The target is an Actinomycetes protein annotated as Bacteriocin-protection, YdeI or OmpD-Associated, possibly a single domain of it.

Target sequence: MNEITARNAAEWEAWLAAHHDTTKEVWIRTAKKHSGIESIRPDEATEVALCFGWIDSHRRRVDETWFLQRYSPRRKGSHWSAANLTLAAQLIAAGRMRPAGLAEFTRAR

Its site is a mostly helical stretch near the C-terminus, and the binder is an antibody Fv.

Starting design: VH: QVQLVQSGAEVKKPGSSVKVSCKASGYIDSNFLISWVRQAPGQGLEWMGRILVSFGAANYAQKFQGRVTITADKSTSTAYMELSSLRSEDTAVYYCARNGPSGWSYGALGYWGQGTTVTVSS VL: QSVLTQPPSASGTPGQRVTISCSGSSSNIGRNNVNWYQQLPGTAPKLLIYDNNKRPRGVPDRFSGSKSGTSASLAISGLQSEDEADYYCAARDSSLYASVFGGGIKLTVL

The predicted pose of the binder on its target:
């Protein structure tokens, strides 16, 4: 099981830029909100993942402080939630969508 | 062949609003983006914002946030730019522009409308 | 003030090679593609170069673009009288989440 930490969106983006086209999945070790530990928020992580054509899925509890959030490339023909379509459209309008994310959004249409 | 046709020239009073239309002809794919760029007399080009027509998702330059609204009607392939609280410095030619063919980056404005002159005078 | 900096004017004679510069920062040219637009007097802008160095169909090969670090250049070889126009560089700025244009440069053909 591939596991990483990311303090913020920039660290997660750097990891995706380096691995998005060669890695099958990753789990982000994420601190729970009230812990006080600097950790990427799940909504930020999902937003960045969409830019590279990746999606969130399973979440696992580790303990009172940490949980693991899974990210992987979207499978061909995977279903898009209305929320993810809306978010992707906003990322496109803002110019944040990377080529890989745009390709996945185009295929969904 | 892609073509963008804009609405006609407008003369407006300070404090009013203007709404300029931009109708695209030619075929439209899911990545149809319309950008709005203005040019004051004797001045350079100024990017205002853009919209993904199929979803109505828009993004605005900070300078225009709160005064500009960009909308679209997918069924007619038409985008609209509305600028409110007009002032004399809003006198400009307003252009719409479309992203280029598939494979080009979004920021490459491959097709341009003819421009719409908006004059704001008392 | 323009986020991208261009000299206000340049000139050349027919047949000459002219280079037009555009300076930016790490948040725009440094990480994003540069596009170039030609604007003839009284007309809408026209895309001349896209994605740093590529020409749209119909643009002569005497126009070329390049990018290095946070700067970009447009070169025009074999200068012709119809090349007299304003030229704008443009790029996305990742910190502003917006596209930005240079101030434009007026090219005069003597």
């Amino acid at each position: 099981m591939n596991e990483i930490t990311a303090r913020n969106a920039a660290e997660w983006e750097a990891w995706l830029a380096a691995h998005h086209d060669t890695t099958k999945e990753v789990w982000i070790r994420t601190a729970k909100k009230h812990s006080g530990i600097e950790s990427i928020r799940p909504d930020e992580a999902t937003e960045v993942a969409l830019c590279f054509g990746w999606i969130d899925s399973h979440r696992r509890r580790v303990d009172e402080t940490w949980f693991l959030q899974r990210y992987s490339p979207r499978r061909k023909g995977s279903h898009w939630s209305a929320a993810n379509l809306t978010l992707a459209a906003q990322l496109i309008a803002a110019g944040r969508m990377r080529p890989a994310g745009l390709a996945e959004f185009t295929r969904a249409r | 062949q892609v073509q963008l046709v804009q609405s006609g020239a407008e003369v407006k009073k300070p404090g009013s609003s203007v709404k300029v239309s931009c109708k695209a002809s030619g075929y439209i794919d899911s990545n149809f983006l319309i950008s709005w760029v203005r040019q004051a007399p004797g001045q350079g080009l100024e990017w205002m914002g853009r919209i993904l027509v199929s979803f109505g998702a828009a993004n605005y330059a900070q300078k225009f946030q709160g005064r500009v609204t960009i909308t679209a009607d997918k069924s007619t392939s038409t985008a609209y730019m509305e600028l409110s609280s007009l002032r004399s410095e809003d006198t400009a030619v307003y252009y719409c522009a479309r992203n280029g063919p598939s494979g080009w980056s979004y920021g490459a404005l491959g097709y341009w409308g003819q421009g719409t002159t908006v004059t704001v005078s008392s | 003030q323009s986020v991208l900096t261009q000299p206000p004017s340049a000139s050349g004679t027919p047949g000459q090679r002219v280079t037009i510069s555009c300076s930016g920062s790490s948040s725009n040219i440094g990480r994003n593609n540069v596009n170039w637009y030609q604007q003839l007097p009284g007309t809408a802008p026209k895309l001349l170069i896209y994605d740093n160095n590529k020409r749209p169909r119909g643009v002569p090969d005497r126009f070329s673009g390049s990018k290095s670090g946070t700067s970009a250049s447009l070169a025009i070889s074999g200068l012709q009288s119809e090349d007299e126009a304003d030229y704008y560089c443009a790029a996305r700025d990742s910190s502003l989440y917006a596209s930005v244009f240079g101030g434009g440069i007026k090219l005069t053909v003597l």

Target A89, I92, A93, L102 and F105 offer a nonpolar helical surface, with a loop at G95, R96 and M97. Numbering is sequential along each chain. Every structure and binding effect described here is a computational prediction rather than a measurement. Each mutant is made from and compared with the working design, the best so far.

## Mutant 1

How does heavy-chain F55→M/A57→W, in CDR-H2, fare?

Prediction: It ranks far worse, and no reliable pose emerges. Heavy-chain F55 originally covers target L85, A89, F105 and R109, while A57 meets target A89 and Q90. Losing the ring, crowding the alanine's place, or both could be responsible.

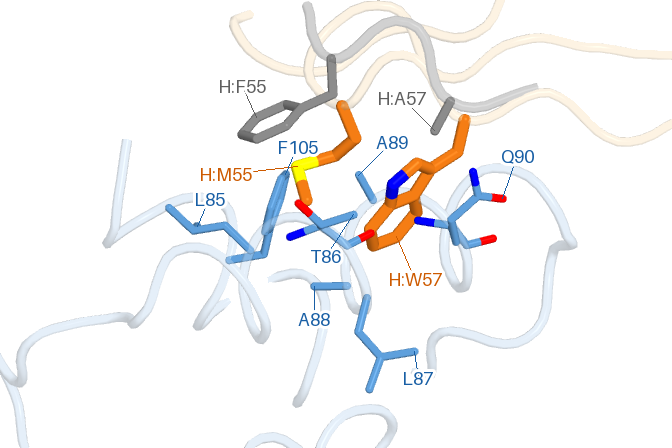
Heavy-chain F55→M/A57→W is overlaid on the earlier pose, with old side chains gray, new ones orange, and target residues including A89, Q90 and F105 blue. Throughout, dashed lines are the polar contacts of just the one model drawn; the description keeps to bonds found in a majority of the models.

## Mutant 2

What follows from heavy-chain R50→L/L52→I/S54→L in CDR-H2?

Prediction: The calculation disfavors it, leaving the pose uncertain. Leucine cannot replace the hydrogen bond from heavy-chain R50 to the target A93 backbone. Isoleucine may also fit target A89, I92 and F105 less well than L52 does. Heavy-chain S54 has no steady contact to lose.

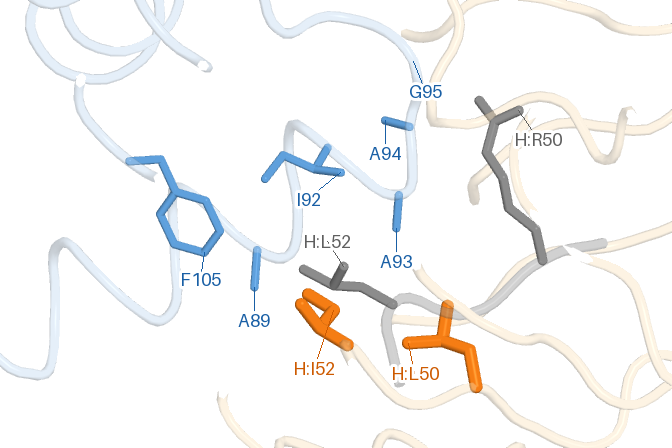
Heavy-chain R50→L/L52→I appears with target A89, I92, A93 and F105.

## Mutant 3

What happens with heavy-chain F55→V/Y106→H, spanning CDR-H2 and CDR-H3?

Prediction: This is a large predicted loss, without a dependable pose. In the working design, heavy-chain Y106 rests against target I92 and L102. Both mutations shrink aromatic side chains, plausibly leaving nonpolar surface uncovered.

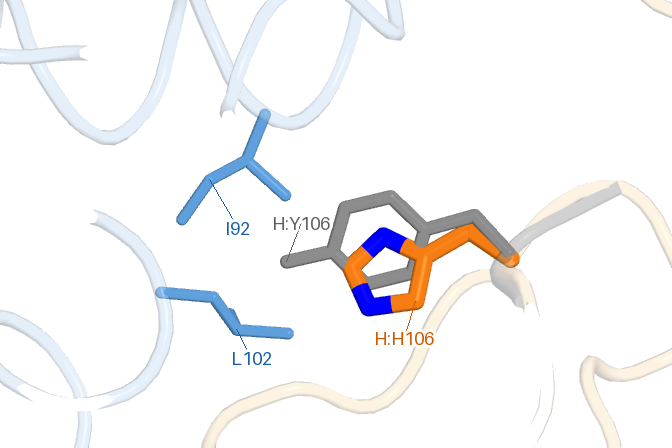
Heavy-chain Y106→H is overlaid on the earlier pose beside target I92 and L102.

## Mutant 4

What does heavy-chain R50→F do alone?

Prediction: The mutant is far inferior by the score and cannot be placed confidently. Phenylalanine has no donor for the target A93 backbone, suggesting that nonpolar bulk cannot substitute for arginine's hydrogen bond.

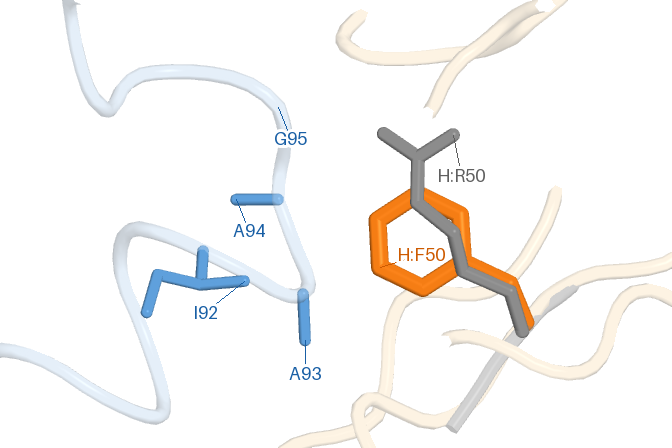
Heavy-chain R50→F is overlaid on the earlier pose near target I92 through G95.

## Mutant 5

Where does heavy-chain S54→M/F55→I/Y106→M rank?

Prediction: It ranks far worse, with its pose unresolved. The new side chains are hydrophobic, but the rings facing target F105 and L102 are gone. Shape may matter more than greasiness, though no single mutation can be blamed.

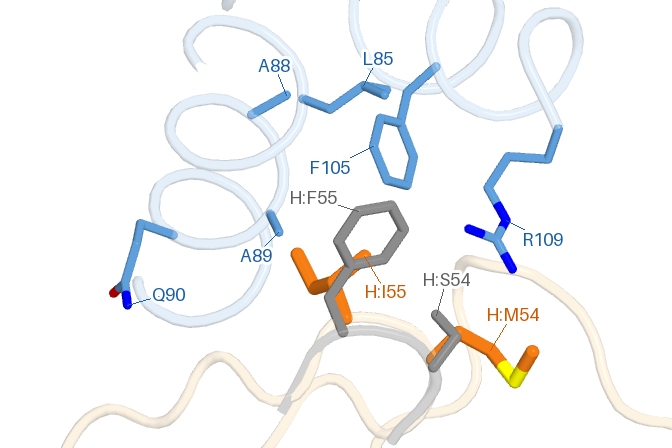
Heavy-chain S54→M/F55→I is overlaid on the earlier pose near target L85, A89 and F105.

## Mutant 6

How does heavy-chain N31→W/L33→V/N59→Y, across CDR-H1 and CDR-H2, compare?

Prediction: It is expected to be a much weaker binder. Beforehand, heavy-chain N31 touches target L102 and hydrogen-bonds to T106, L33 meets target I92, and N59 meets target A93 and A94. Two larger residues and a shorter one may spoil this fit, but the new contacts are uncertain.

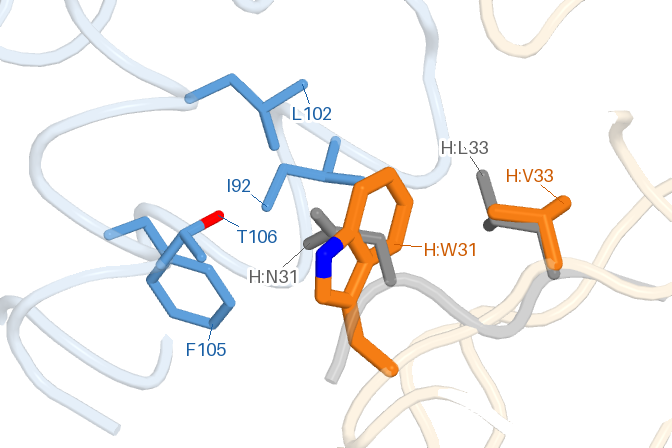
Heavy-chain N31→W/L33→V is overlaid on the earlier pose with target I92, L102, F105 and T106.

## Mutant 7

What is the effect of heavy-chain A57→K/Y106→F?

Prediction: The pair is strongly disfavored by the calculation and yields no trustworthy pose. Lysine brings length and charge beside target A89, while phenylalanine lacks tyrosine's hydroxyl. Either could be costly.

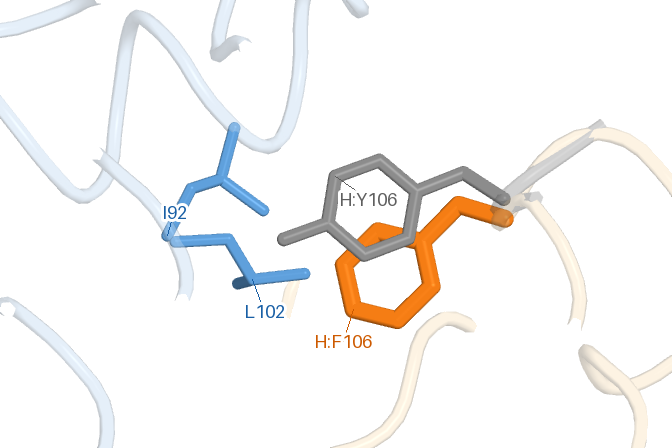
Heavy-chain Y106→F is overlaid on the earlier pose beside target I92 and L102.

## Mutant 8

How does heavy-chain N31→I/G103→I/W104→M, across CDR-H1 and CDR-H3, fare?

Prediction: It ranks far better and becomes the working design. Heavy-chain I31 gives up the hydrogen bond to target T106 and lies against F105 and T106. Heavy-chain M104 reaches target P99 and L102, where tryptophan had no steady contact, while I103 only grazes the target. Heavy-chain R50 and Y106 gain hydrogen bonds to the backbone of target I92 and G95, respectively. Better nonpolar coverage is a plausible cause, with credit belonging to the set.

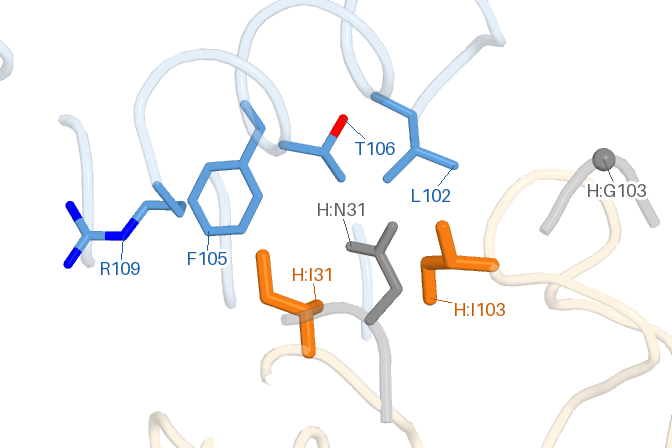
Heavy-chain N31→I/G103→I appears with target L102, F105 and T106.

## Mutant 9

What does heavy-chain Y106→K do?

Prediction: A large predicted loss follows, and the pose becomes unreliable. Tyrosine contacts target I92, G95 and L102 and hydrogen-bonds to the G95 and M97 backbone. Flexible, charged lysine probably cannot do both jobs.

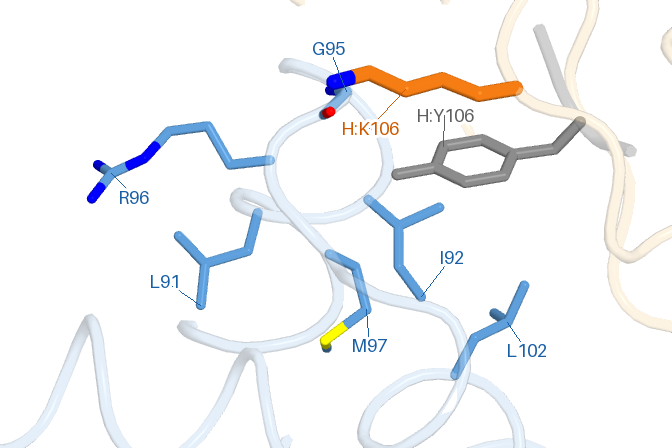
Heavy-chain Y106→K is overlaid on the earlier pose among target I92, G95, M97 and L102.

## Mutant 10

Where does heavy-chain F55→I rank by itself?

Prediction: It ranks far worse, with no settled pose. Phenylalanine lies against target A89 and F105. Since isoleucine is also hydrophobic, the ring's flat face and reach seem to be what counts.

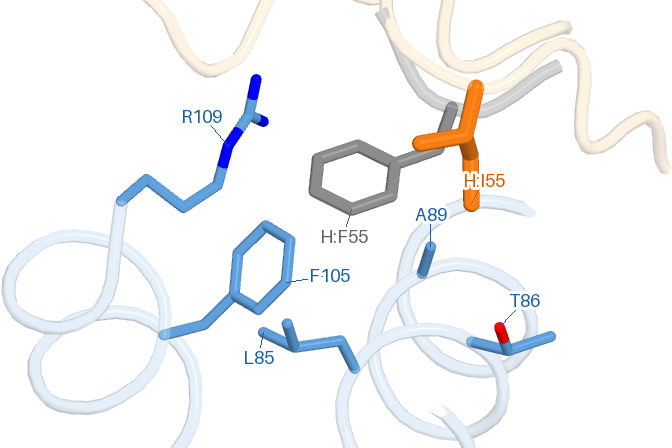
Heavy-chain F55→I appears with target L85, A89 and F105.

## Mutant 11

How does heavy-chain R50→K compare?

Prediction: It is expected to be a far weaker binder, and its placement is uncertain. Arginine hydrogen-bonds to the backbone of target I92 and A93. Lysine keeps the charge, so the loss points to arginine's longer reach and planar array of donors.

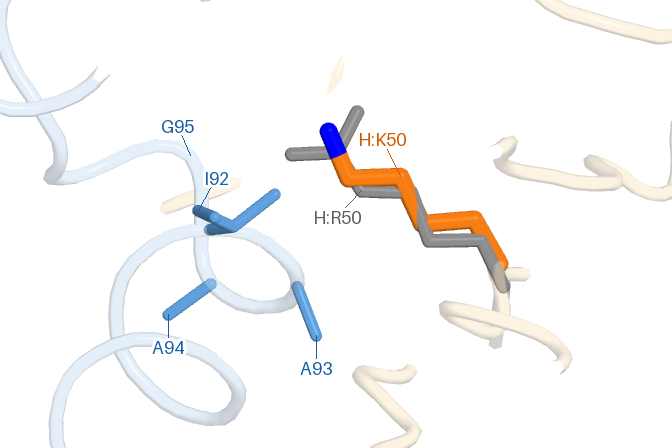
Heavy-chain R50→K appears with target I92 through G95.

## Mutant 12

What happens with light-chain R92→S in CDR-L3?

Prediction: The ranking is about level, so the working design stays. Serine loses arginine's hydrogen bonds to the target A94 and G95 backbone and its packing against G95 and R96. The heavy-chain bonds to target I92 and G95 also go. Light-chain R31 gains a salt bridge to target E13, which may compensate, although it also nears the like-charged target R98.

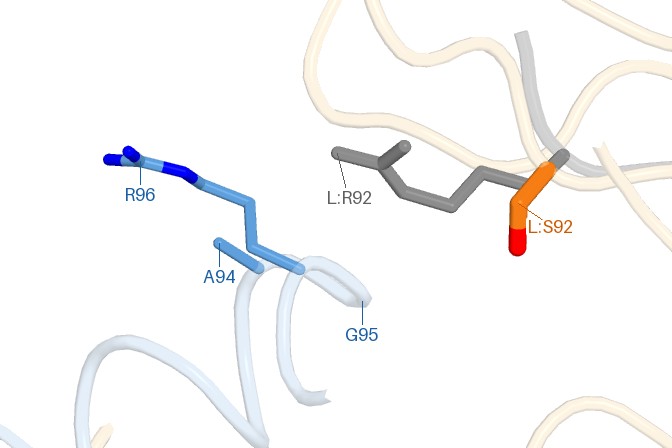
Light-chain R92→S appears with target A94, G95 and R96.

## Mutant 13

What follows from heavy-chain F55→Y/A58→T in CDR-H2?

Prediction: The pair is superior by the score and is carried forward. Tyrosine keeps the ring against target A89 and F105, while threonine, like the alanine before it, only brushes target A93. Heavy-chain I31 gains contact with target I92, and R50 loses its bond to that residue. These contacts do not clearly explain the gain.

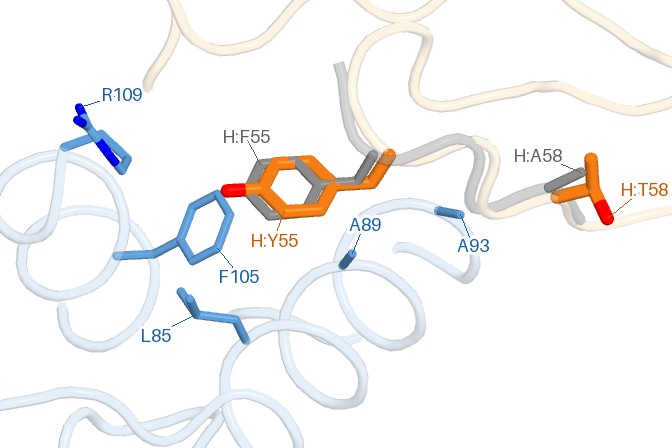
Heavy-chain F55→Y/A58→T appears with target A89, A93 and F105.

## Mutant 14

What is the effect of heavy-chain G107→L in CDR-H3?

Prediction: It is a predicted gain and becomes the working design. Leucine reaches target G95, where glycine made no steady contact. Heavy-chain R50 adds packing against target A93 and a bond to the A94 backbone, while I31 leaves target I92. Having no side chain, target G95 probably leaves room for leucine to cover the loop.

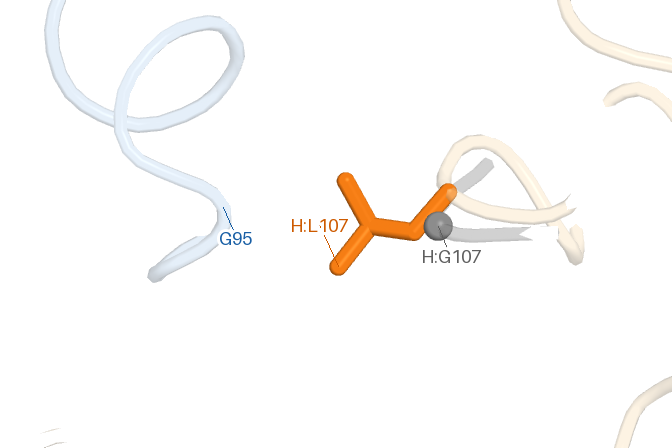
Heavy-chain G107→L appears beside target G95.

## Mutant 15

How does heavy-chain A57→L/L107→D fare?

Prediction: The calculation strongly disfavors it. Heavy-chain L57 still meets target A89 and Q90, but D107 loses the contact with target G95, and L33 separates from target I92. Light-chain R31 and N32 gain hydrogen bonds to target R98 without rescuing the mutant. Bulk at 57 or charge at 107 may shift the fit.

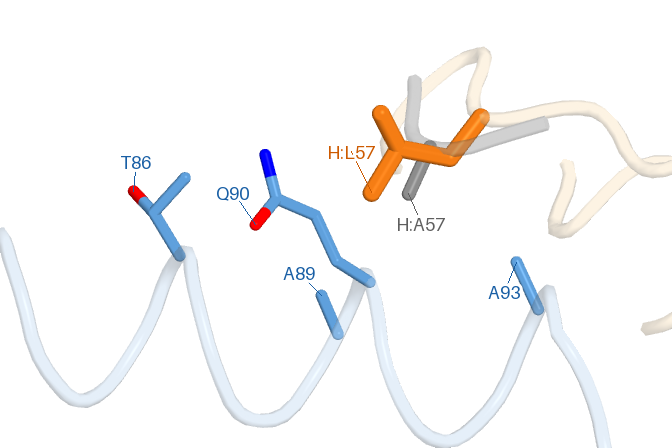
Heavy-chain A57→L appears with target T86, A89, Q90 and A93.

## Mutant 16

Where does heavy-chain M104→Q/light-chain R92→Q rank?

Prediction: It is essentially tied and is not carried forward. Heavy-chain Q104 only skims target P99, L102 and A103, which methionine packs against. Light-chain Q92 preserves the bond to the target A94 backbone and the G95 contact, while light-chain Y97 gains contact with target R96. Both positions appear tolerant, though opposing effects could cancel.

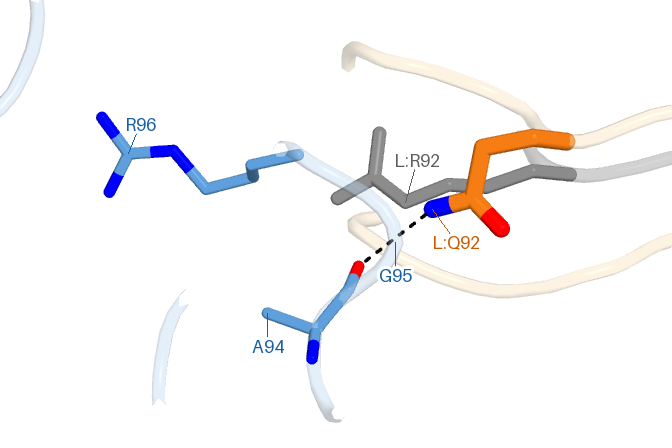
Light-chain R92→Q appears with target A94, G95 and R96.

## What the target wants

The best design is mutant 14, carrying heavy-chain N31→I/F55→Y/A58→T/G103→I/W104→M/G107→L. It ranks far better than the start, and its interface is predicted with confidence.

Final design: VH: QVQLVQSGAEVKKPGSSVKVSCKASGYIDSIFLISWVRQAPGQGLEWMGRILVSYGATNYAQKFQGRVTITADKSTSTAYMELSSLRSEDTAVYYCARNGPSIMSYLALGYWGQGTTVTVSS VL: QSVLTQPPSASGTPGQRVTISCSGSSSNIGRNNVNWYQQLPGTAPKLLIYDNNKRPRGVPDRFSGSKSGTSASLAISGLQSEDEADYYCAARDSSLYASVFGGGIKLTVL

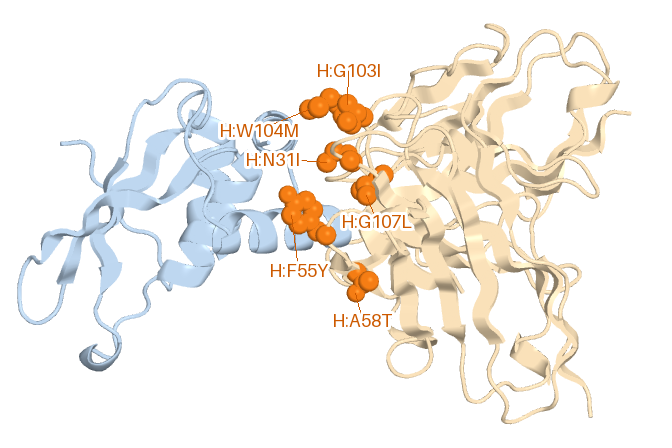
The whole final complex shows the target in pale blue and the binder in pale orange, with side chains that differ from the start as orange spheres.

The predictions favor nonpolar coverage of the target's helices together with hydrogen bonds to the backbone in and beside its loop. Three heavy-chain positions appear to carry the interface: arginine at 50 for the backbone of target A93 and A94, phenylalanine or tyrosine at 55 against target A89 and F105, and tyrosine at 106 to cover target I92 and L102 while bonding to G95 and M97.

They also favor heavy-chain leucine at 107 over target G95 and, as groups, I31/I103/M104 and Y55/T58. Light-chain 92 accepts smaller polar residues with little predicted change.

The calculations argue against replacing heavy-chain R50, even with lysine, and against removing the ring at 55 or the tyrosine at 106. Large residues at heavy-chain 57 and aspartate at 107 also look unfavorable, though that evidence comes only from combined mutations.